The target is a YdhG-like domain-containing protein from Bacilli.

Target sequence: MTKAITTVDQYIAAAPAERQATLKKVRQTIKAVLPEAVEKISYQMPTYHQGETIVHFACAKQHLGFYPTPSAITAFQEDLQPYKTSKGAVQFPFAQPIPYELIAVMTAWRLAEVKNKHA

Starting nanobody, numbered sequentially along the chain: QVQLQESGGGLVQAGGSLRLSCAASGYTSDITITAWYRQAPGKEREFVAAITTSGGTTTADSVKGRFTISRDNAKNTVYLQMNSLKPEDTAVYYCAAIIRLSRRFKLYWGQGTQVTVSS

The two are predicted to dock like this:
């Protein structure tokens, strides 16, 4: 019997063993920036919500998917140049060091954007 | 420009306590998050604890219940109270801050302070 993944703990535990340490570090990086966010699973991905969705991440076979929304992808184009990007996502290959610093600053930028978006 | 100065490191016996300080100067009103990281010889730098301008805190599982992060806004100083220290806590401890700079966020690092826990 396979249980549905409904928590980030379960998501990480279900990931390949060699990826779990990295996923825990990504989770900690985001939580450090978003101590008040609700951590949940949305679209089958770890999701951080505070006012609205701030970021998601996902473990793909060969990369970490990071989903900070299209506005963050645009705002960080220069820093993201080495990576494959799409409208609202960036791929960080597991074969390279994961850029935890960049993840942290993009997440902080998203929270600031959401707060400035309006009262 | 922000400068971060760590202090309070040293040699301590297992079971002991230390309090680290991270004093910030320069454009301190633009700091959004202050955090402590540590790096032991031969290991990757790892997250320890963080505090936001709103006072929200996050602490890594490996030190939860033993380390506490706090802030004194009057002194622009963030503290890491480290209790029940273990030899595995031996590391260089770095203060880091995420700063809002016009259109971007940037992560700044202090020089680090050595903590050595003897058995």
């Amino acid at each position: 019997m396979t249980k549905a993944i409904t928590t980030v703990d379960q998501y990480i535990a279900a990931a390949p063993a060699e990826r779990q340490a990295t996923l825990k570090k990504v989770r900690q990086t985001i939580k450090a920036v978003l101590p008040e966010a609700v951590e949940k699973i949305s679209y089958q991905m770890p999701t951080y919500h505070q006012g609205e969705t701030i970021v998601h991440f996902a473990c793909a076979k060969q990369h970490l998917g990071f989903y900070p929304t299209p506005s963050a992808i645009t705002a960080f184009q220069e820093d993201l140049q080495p990576y494959k990007t799409s409208k609202g996502a960036v791929q960080f290959p597991f074969a390279q060091p994961i850029p935890y610093e960049l993840i942290a600053v993009m997440t902080a930028w998203r929270l600031a954007e959401v707060k400035n978006k309006h009262a | 420009q922000v400068q971060l100065q760590e202090s309070g490191g040293g040699l301590v016996q297992a079971g002991g306590s230390l309090r680290l300080s991270c004093a910030a100067s320069g454009y301190t009103s633009d700091i959004t998050i202050t955090a402590w990281y540590r790096q032991a010889p031969g290991k990757e730098r790892e997250f320890v604890a963080a505090i936001t301008t709103s006072g929200g805190t996050t602490t890594a599982d490996s030190v939860k219940g033993r380390f506490t992060i706090s802030r004194d806004n009057a002194k622009n100083t963030v503290y890491l109270q480290m209790n029940s220290l273990k030899p595995e806590d031996t590391a260089v401890y770095y203060c880091a801050a995420i700063i809002r700079l016009s259109r971007r966020f940037k992560l700044y690092w202090g020089q680090g302070t050595q903590v050595t826990v003897s058995s």

All structures and binding effects here are computed predictions, and experiments might show something different.

## Candidate 1: positions 54 and 58

Q: What happens with S to M at position 54 and T to M at position 58, both in the nanobody's CDR2? S54 grazes target E36, while T58 rests on target K31 and A32 and hydrogen bonds to the K31 backbone.

A: The modelled interaction gets much weaker, with no reliable pose. Losing threonine's hydroxyl may contribute, but the two swaps cannot be separated here.

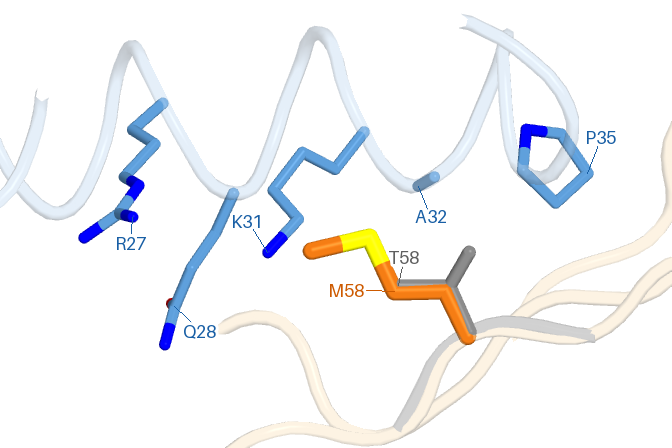
T to M at position 58, laid onto the earlier pose near target K31 and A32, with the old side chain gray, the new one orange and target residues blue. In every panel, a dashed line is a polar contact in that particular model; only those that persist from model to model count as bonds in the text.

## Candidate 2: positions 56 and 104

Q: Binder G56 brushes target P35, and R104 in CDR3 forms a salt bridge with target D79. How do G to A at position 56 and R to S at position 104 fare?

A: Together they are predicted to be very harmful, leaving the nanobody's placement uncertain. Serine cannot keep the salt bridge, and alanine may restrict the CDR2 loop.

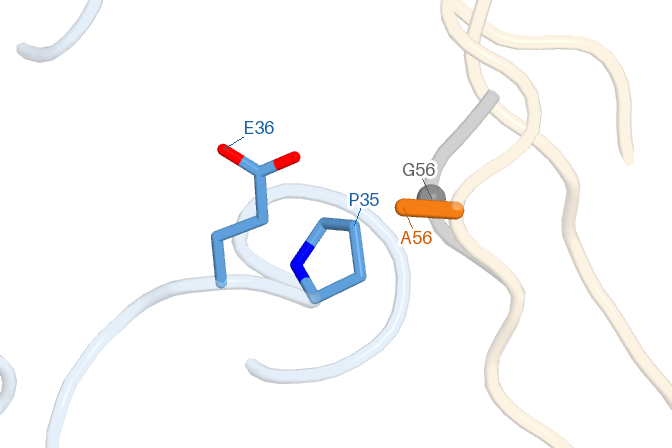
G to A at position 56, beside target P35 and E36.

## Candidate 3: position 58

Q: What about T to Y at position 58, replacing the threonine that touches target A32 and hydrogen bonds to target K31?

A: The modelled interface improves, and this becomes the running best. Y58 gives up the hydrogen bond but lies against target Q28, K31 and A32. Covering more of that helix with a broad ring probably outweighs the loss.

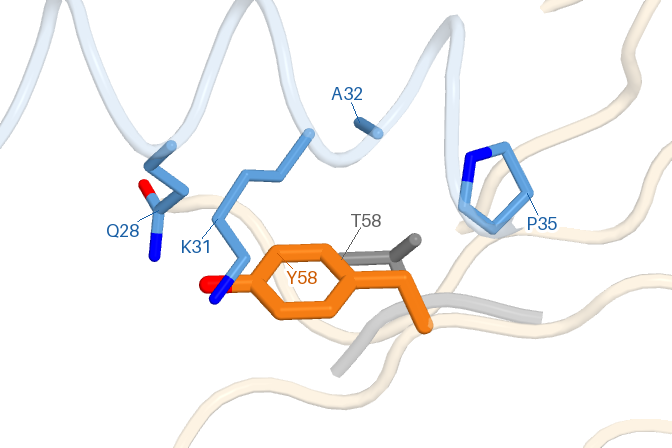
T to Y at position 58, with target Q28, K31, A32 and P35.

## Candidate 4: position 100

Q: In CDR3, R100 only skims target N116. What does reversing its charge, R to E at position 100, do?

A: The swap is predicted to be very helpful and joins Y58 in the running best. E100 makes no lasting contact with the target, so contacts do not explain the gain. Longer-range electrostatics or loop shape might.

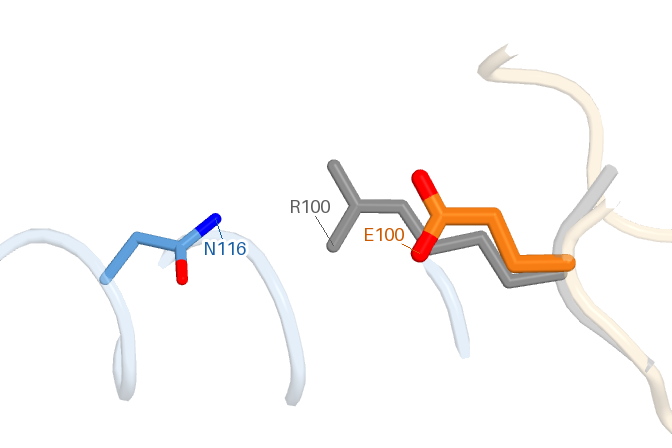
R to E at position 100, near target N116.

## Candidate 5: position 33

Q: I33 in CDR1 sits against target V33. Does I to L at position 33 matter?

A: It is predicted to be harmless but no real gain, so the running best keeps isoleucine. Leucine meets the same valine, and its similar size and hydrophobicity likely make it an even trade.

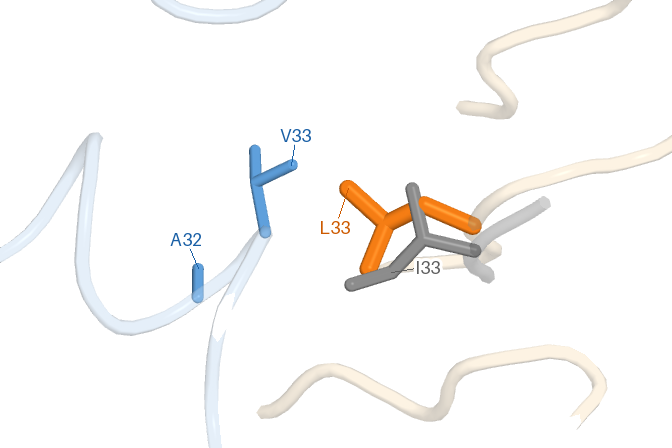
I to L at position 33, beside target A32 and V33.

## Candidate 6: position 50

Q: A50 in CDR2 rests on target A32. What follows from A to L at position 50?

A: The modelled interface deteriorates sharply, and no dependable pose emerges. Two alanines in contact suggest a close fit with too little room for leucine.

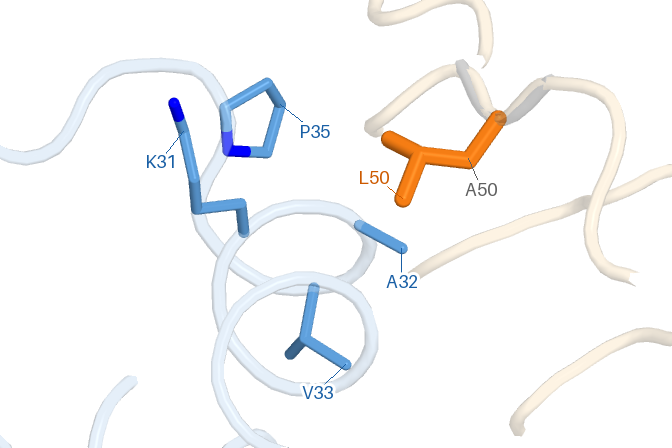
A to L at position 50, laid onto the earlier pose near target K31, A32, V33 and P35.

## Candidate 7: positions 33 and 58

Q: Binder I33 touches target V33, and binder Y58 covers target Q28, K31 and A32. What if I to T at position 33 comes with Y to D at position 58?

A: The pair is predicted to be very harmful, and the complex has no trustworthy arrangement. Both swaps put smaller, more polar groups at packing sites, so either could be responsible.

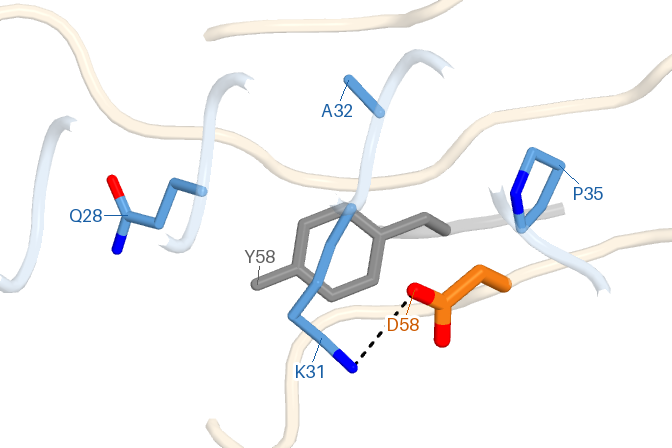
Y to D at position 58, with target Q28, K31, A32 and P35.

## Candidate 8: position 58

Q: How does Y to M at position 58 do alone, in place of the ring lying on target Q28, K31 and A32?

A: The modelled interaction becomes far weaker, without a clear pose. Hydrophobicity seems insufficient here, since flexible methionine offers neither tyrosine's flat face nor threonine's hydroxyl.

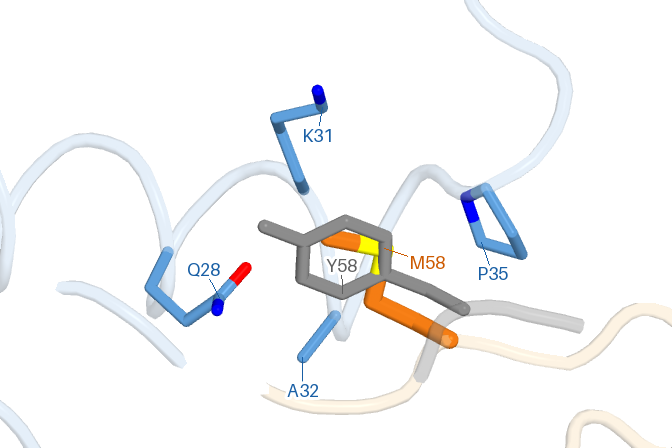
Y to M at position 58, near target Q28, K31, A32 and P35.

## Candidate 9: positions 98 and 104

Q: In CDR3, I98 nestles against target A104, V105 and A108, while R104 pairs with target D79. What comes of I to M at position 98 with R to G at position 104?

A: The modelled interface deteriorates badly, and the nanobody cannot be placed reliably. Glycine removes the charge pair and may loosen the loop, while methionine may fit the target helix less neatly.

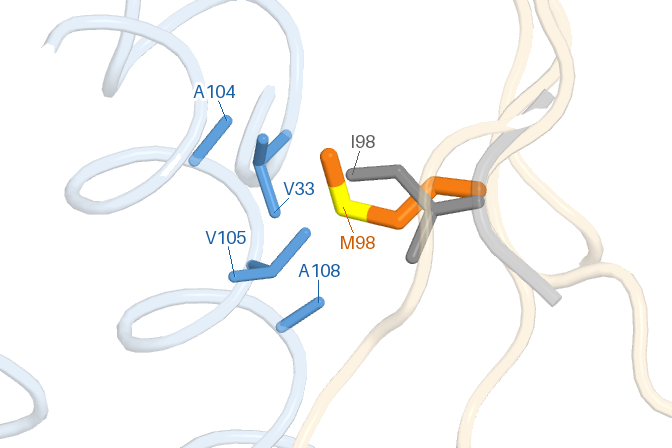
I to M at position 98, laid onto the earlier pose near target A104, V105 and A108.

## Candidate 10: positions 57 and 58

Q: Binder T57 grazes target P35, next to Y58 on target Q28, K31 and A32. What about T to W at position 57 plus Y to T at position 58?

A: This combination is predicted to be very harmful. W57 still only brushes target P35, and T58 now rests on that proline instead of the helix. Binder F105 picks up target V105, but binder I98 loses it, and binder S54 loses a hydrogen bond to target E36. Such scattered changes suggest that the whole nanobody shifts.

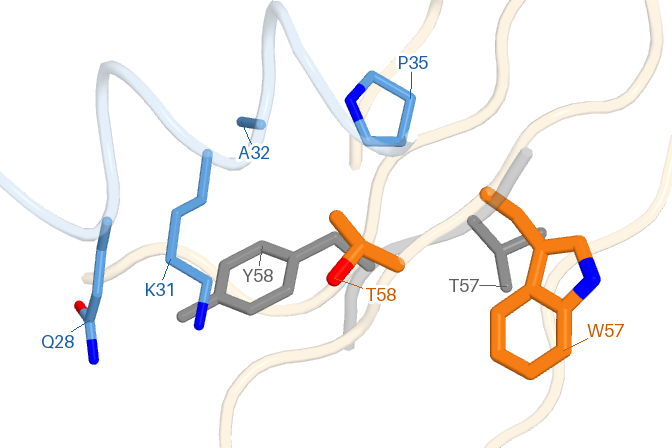
T to W at position 57 and Y to T at position 58, with target Q28, K31, A32 and P35.

## Candidate 11: positions 33 and 58

Q: I to R at position 33 alters the contact with target V33, and Y to T at position 58 alters those with target Q28, K31 and A32. What is their joint effect?

A: The modelled interaction gets much weaker, and the pose is unresolved. Burying a charge against valine is probably costly, on top of removing the ring.

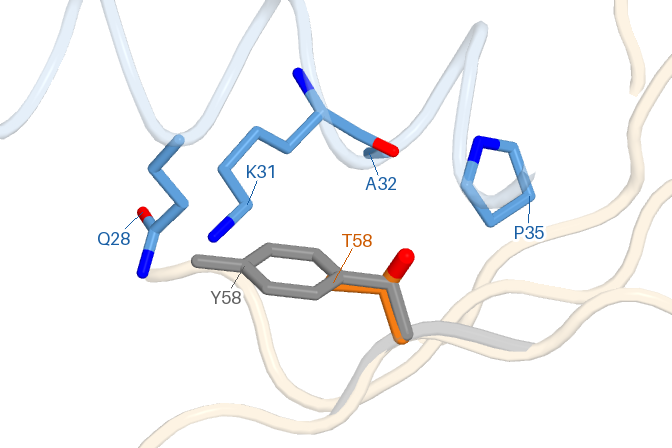
Y to T at position 58, laid onto the earlier pose near target Q28, K31, A32 and P35.

## Candidate 12: position 104

Q: Binder R104 pairs with target D79. How does R to Y at position 104 fare by itself?

A: It is predicted to be very harmful, yielding no convincing pose. Like serine and glycine before it, tyrosine lacks a positive charge, which suggests that the attraction to D79 matters.

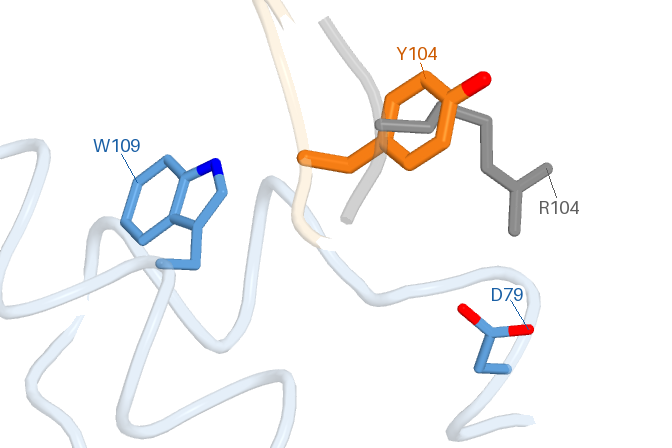
R to Y at position 104, laid onto the earlier pose near target D79 and W109.

## Candidate 13: positions 33 and 52

Q: Binder I33 meets target V33, and T52 in CDR2 leans on target P35. What do I to M at position 33 and T to S at position 52 bring?

A: The modelled interaction gets stronger, and both swaps enter the running best. M33 reaches target A32 as well as V33, while S52 keeps target P35 and hydrogen bonds to target E36. The backbone of binder G56 also bonds to E36, and binder T32 meets target A108, although binder I98 loses target V105. A flexible methionine and a smaller serine may let the loops settle closer, but neither can be credited alone.

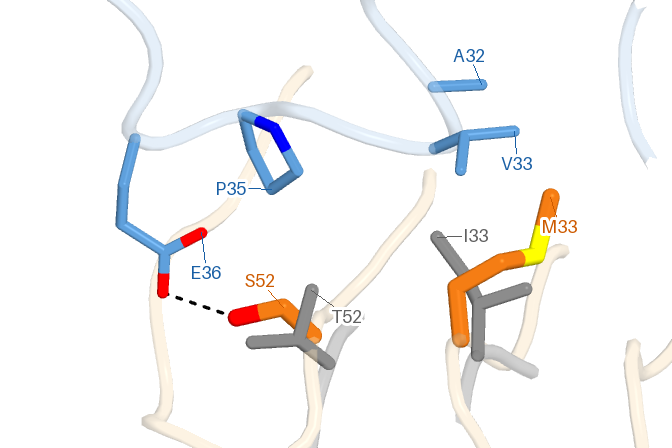
I to M at position 33 and T to S at position 52, with target A32, V33, P35 and E36.

## Candidate 14: position 59

Q: T59 in CDR2 has no consistent contact with the target. Does T to Y at position 59 change anything?

A: The modelled interaction stays about the same, and the swap is not kept. Tyrosine finds no stable partner either, which likely explains the indifference.

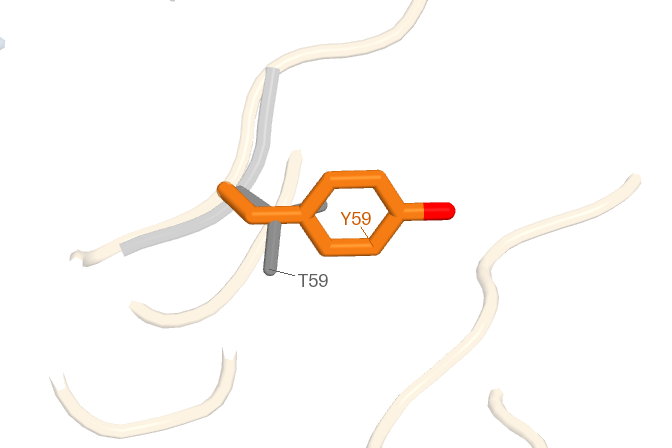
T to Y at position 59, with no target residue close enough to draw.

## Candidate 15: positions 33 and 107

Q: Binder M33 lies on target A32 and V33, and L107 in CDR3 on target E101. What happens with M to W at position 33 and L to D at position 107?

A: The modelled interface deteriorates severely, leaving no credible pose. Tryptophan may be too bulky, aspartate may repel E101, or both.

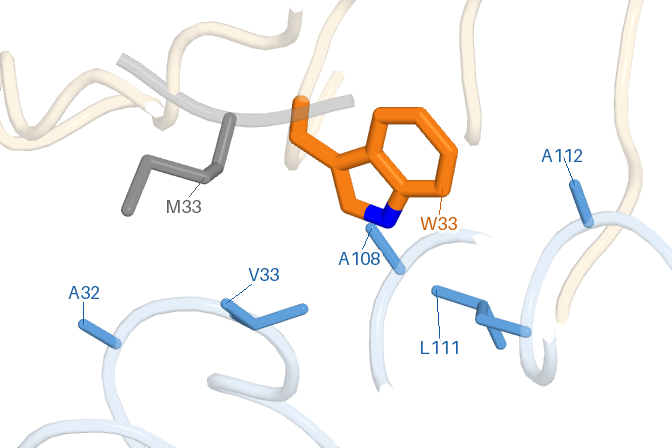
M to W at position 33, among target A32, V33, A108, L111 and A112.

## Candidate 16: position 58

Q: Binder Y58 still spans target Q28, K31 and A32. What does Y to T at position 58 do alone in this setting?

A: Restoring threonine is predicted to be harmful, so tyrosine stays. T58 touches target K31 and regains the hydrogen bond to its backbone, but misses Q28 and A32. Again, coverage appears to be worth more than that bond.

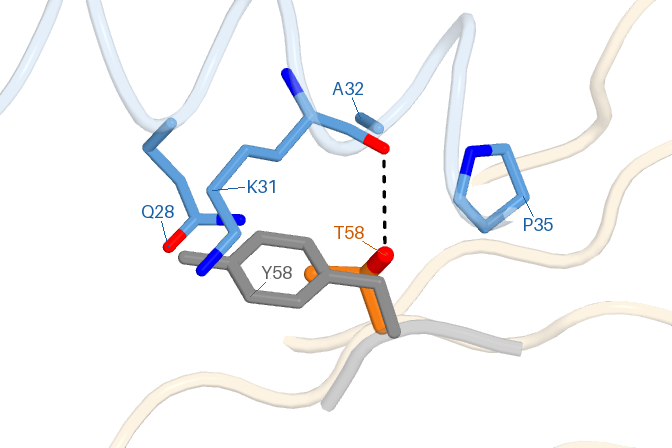
Y to T at position 58, beside target Q28, K31, A32 and P35.

## Candidate 17: positions 32 and 56

Q: T32 in CDR1 touches target A108, and the backbone of binder G56 hydrogen bonds to target E36. How do T to R at position 32 and G to S at position 56 turn out?

A: The modelled interaction gets far weaker, with no settled pose. Arginine may crowd the target helix, or serine may disturb a loop shape that glycine allows.

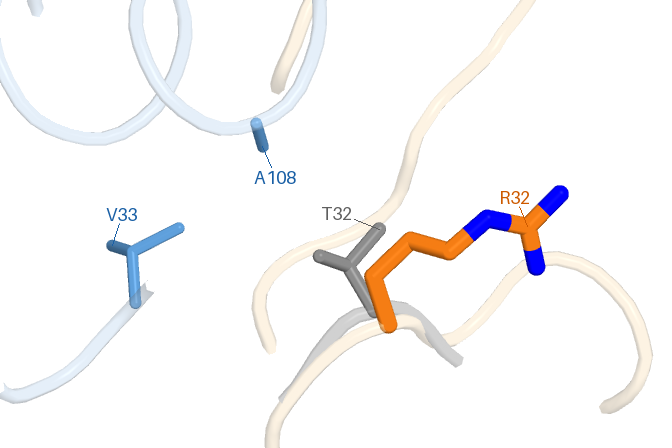
T to R at position 32, laid onto the earlier pose near target V33 and A108.

## The overall best

Candidate 13 comes out on top, with a much stronger modelled interaction than the start. It carries I to M at position 33, T to S at position 52, T to Y at position 58 and R to E at position 100.

Final sequence: QVQLQESGGGLVQAGGSLRLSCAASGYTSDITMTAWYRQAPGKEREFVAAISTSGGTYTADSVKGRFTISRDNAKNTVYLQMNSLKPEDTAVYYCAAIIELSRRFKLYWGQGTQVTVSS

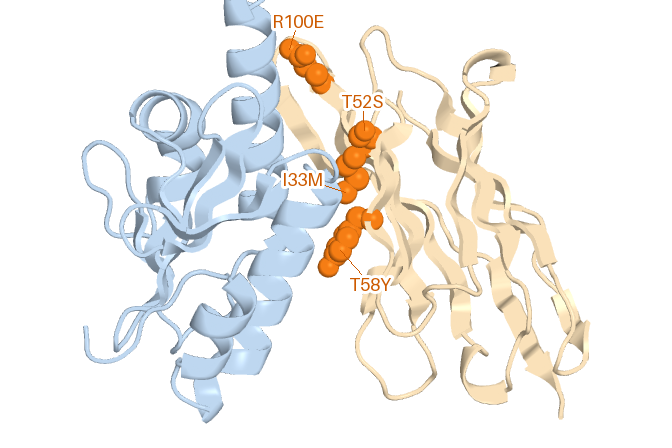
The final complex, with the target pale blue, the binder pale orange and side chains that differ from the start as orange spheres.

## What this target wants

Along the target helix bearing Q28, K31, A32 and V33, the predictions favor close packing from the binder: aromatic Y58, small A50 and a medium-sized hydrophobic residue at position 33. Framework F47 and E44, never varied, add packing and a salt bridge to target K25, respectively. At the adjoining target loop, binder S52 and the G56 backbone supply hydrogen bonds to E36.

Binder T32, I98, F105 and L107 cover the target helix from E101 to A112 with largely nonpolar surface. The predictions also favor glutamate over arginine at binder position 100, and keeping binder R104, although its salt bridge to target D79 is not among the final model's contacts.

The predictions argue against bulk at binder position 50 and against removing the ring at 58. Very large or polar residues at 33 and replacements for G56 also look risky, though that evidence comes only from paired swaps.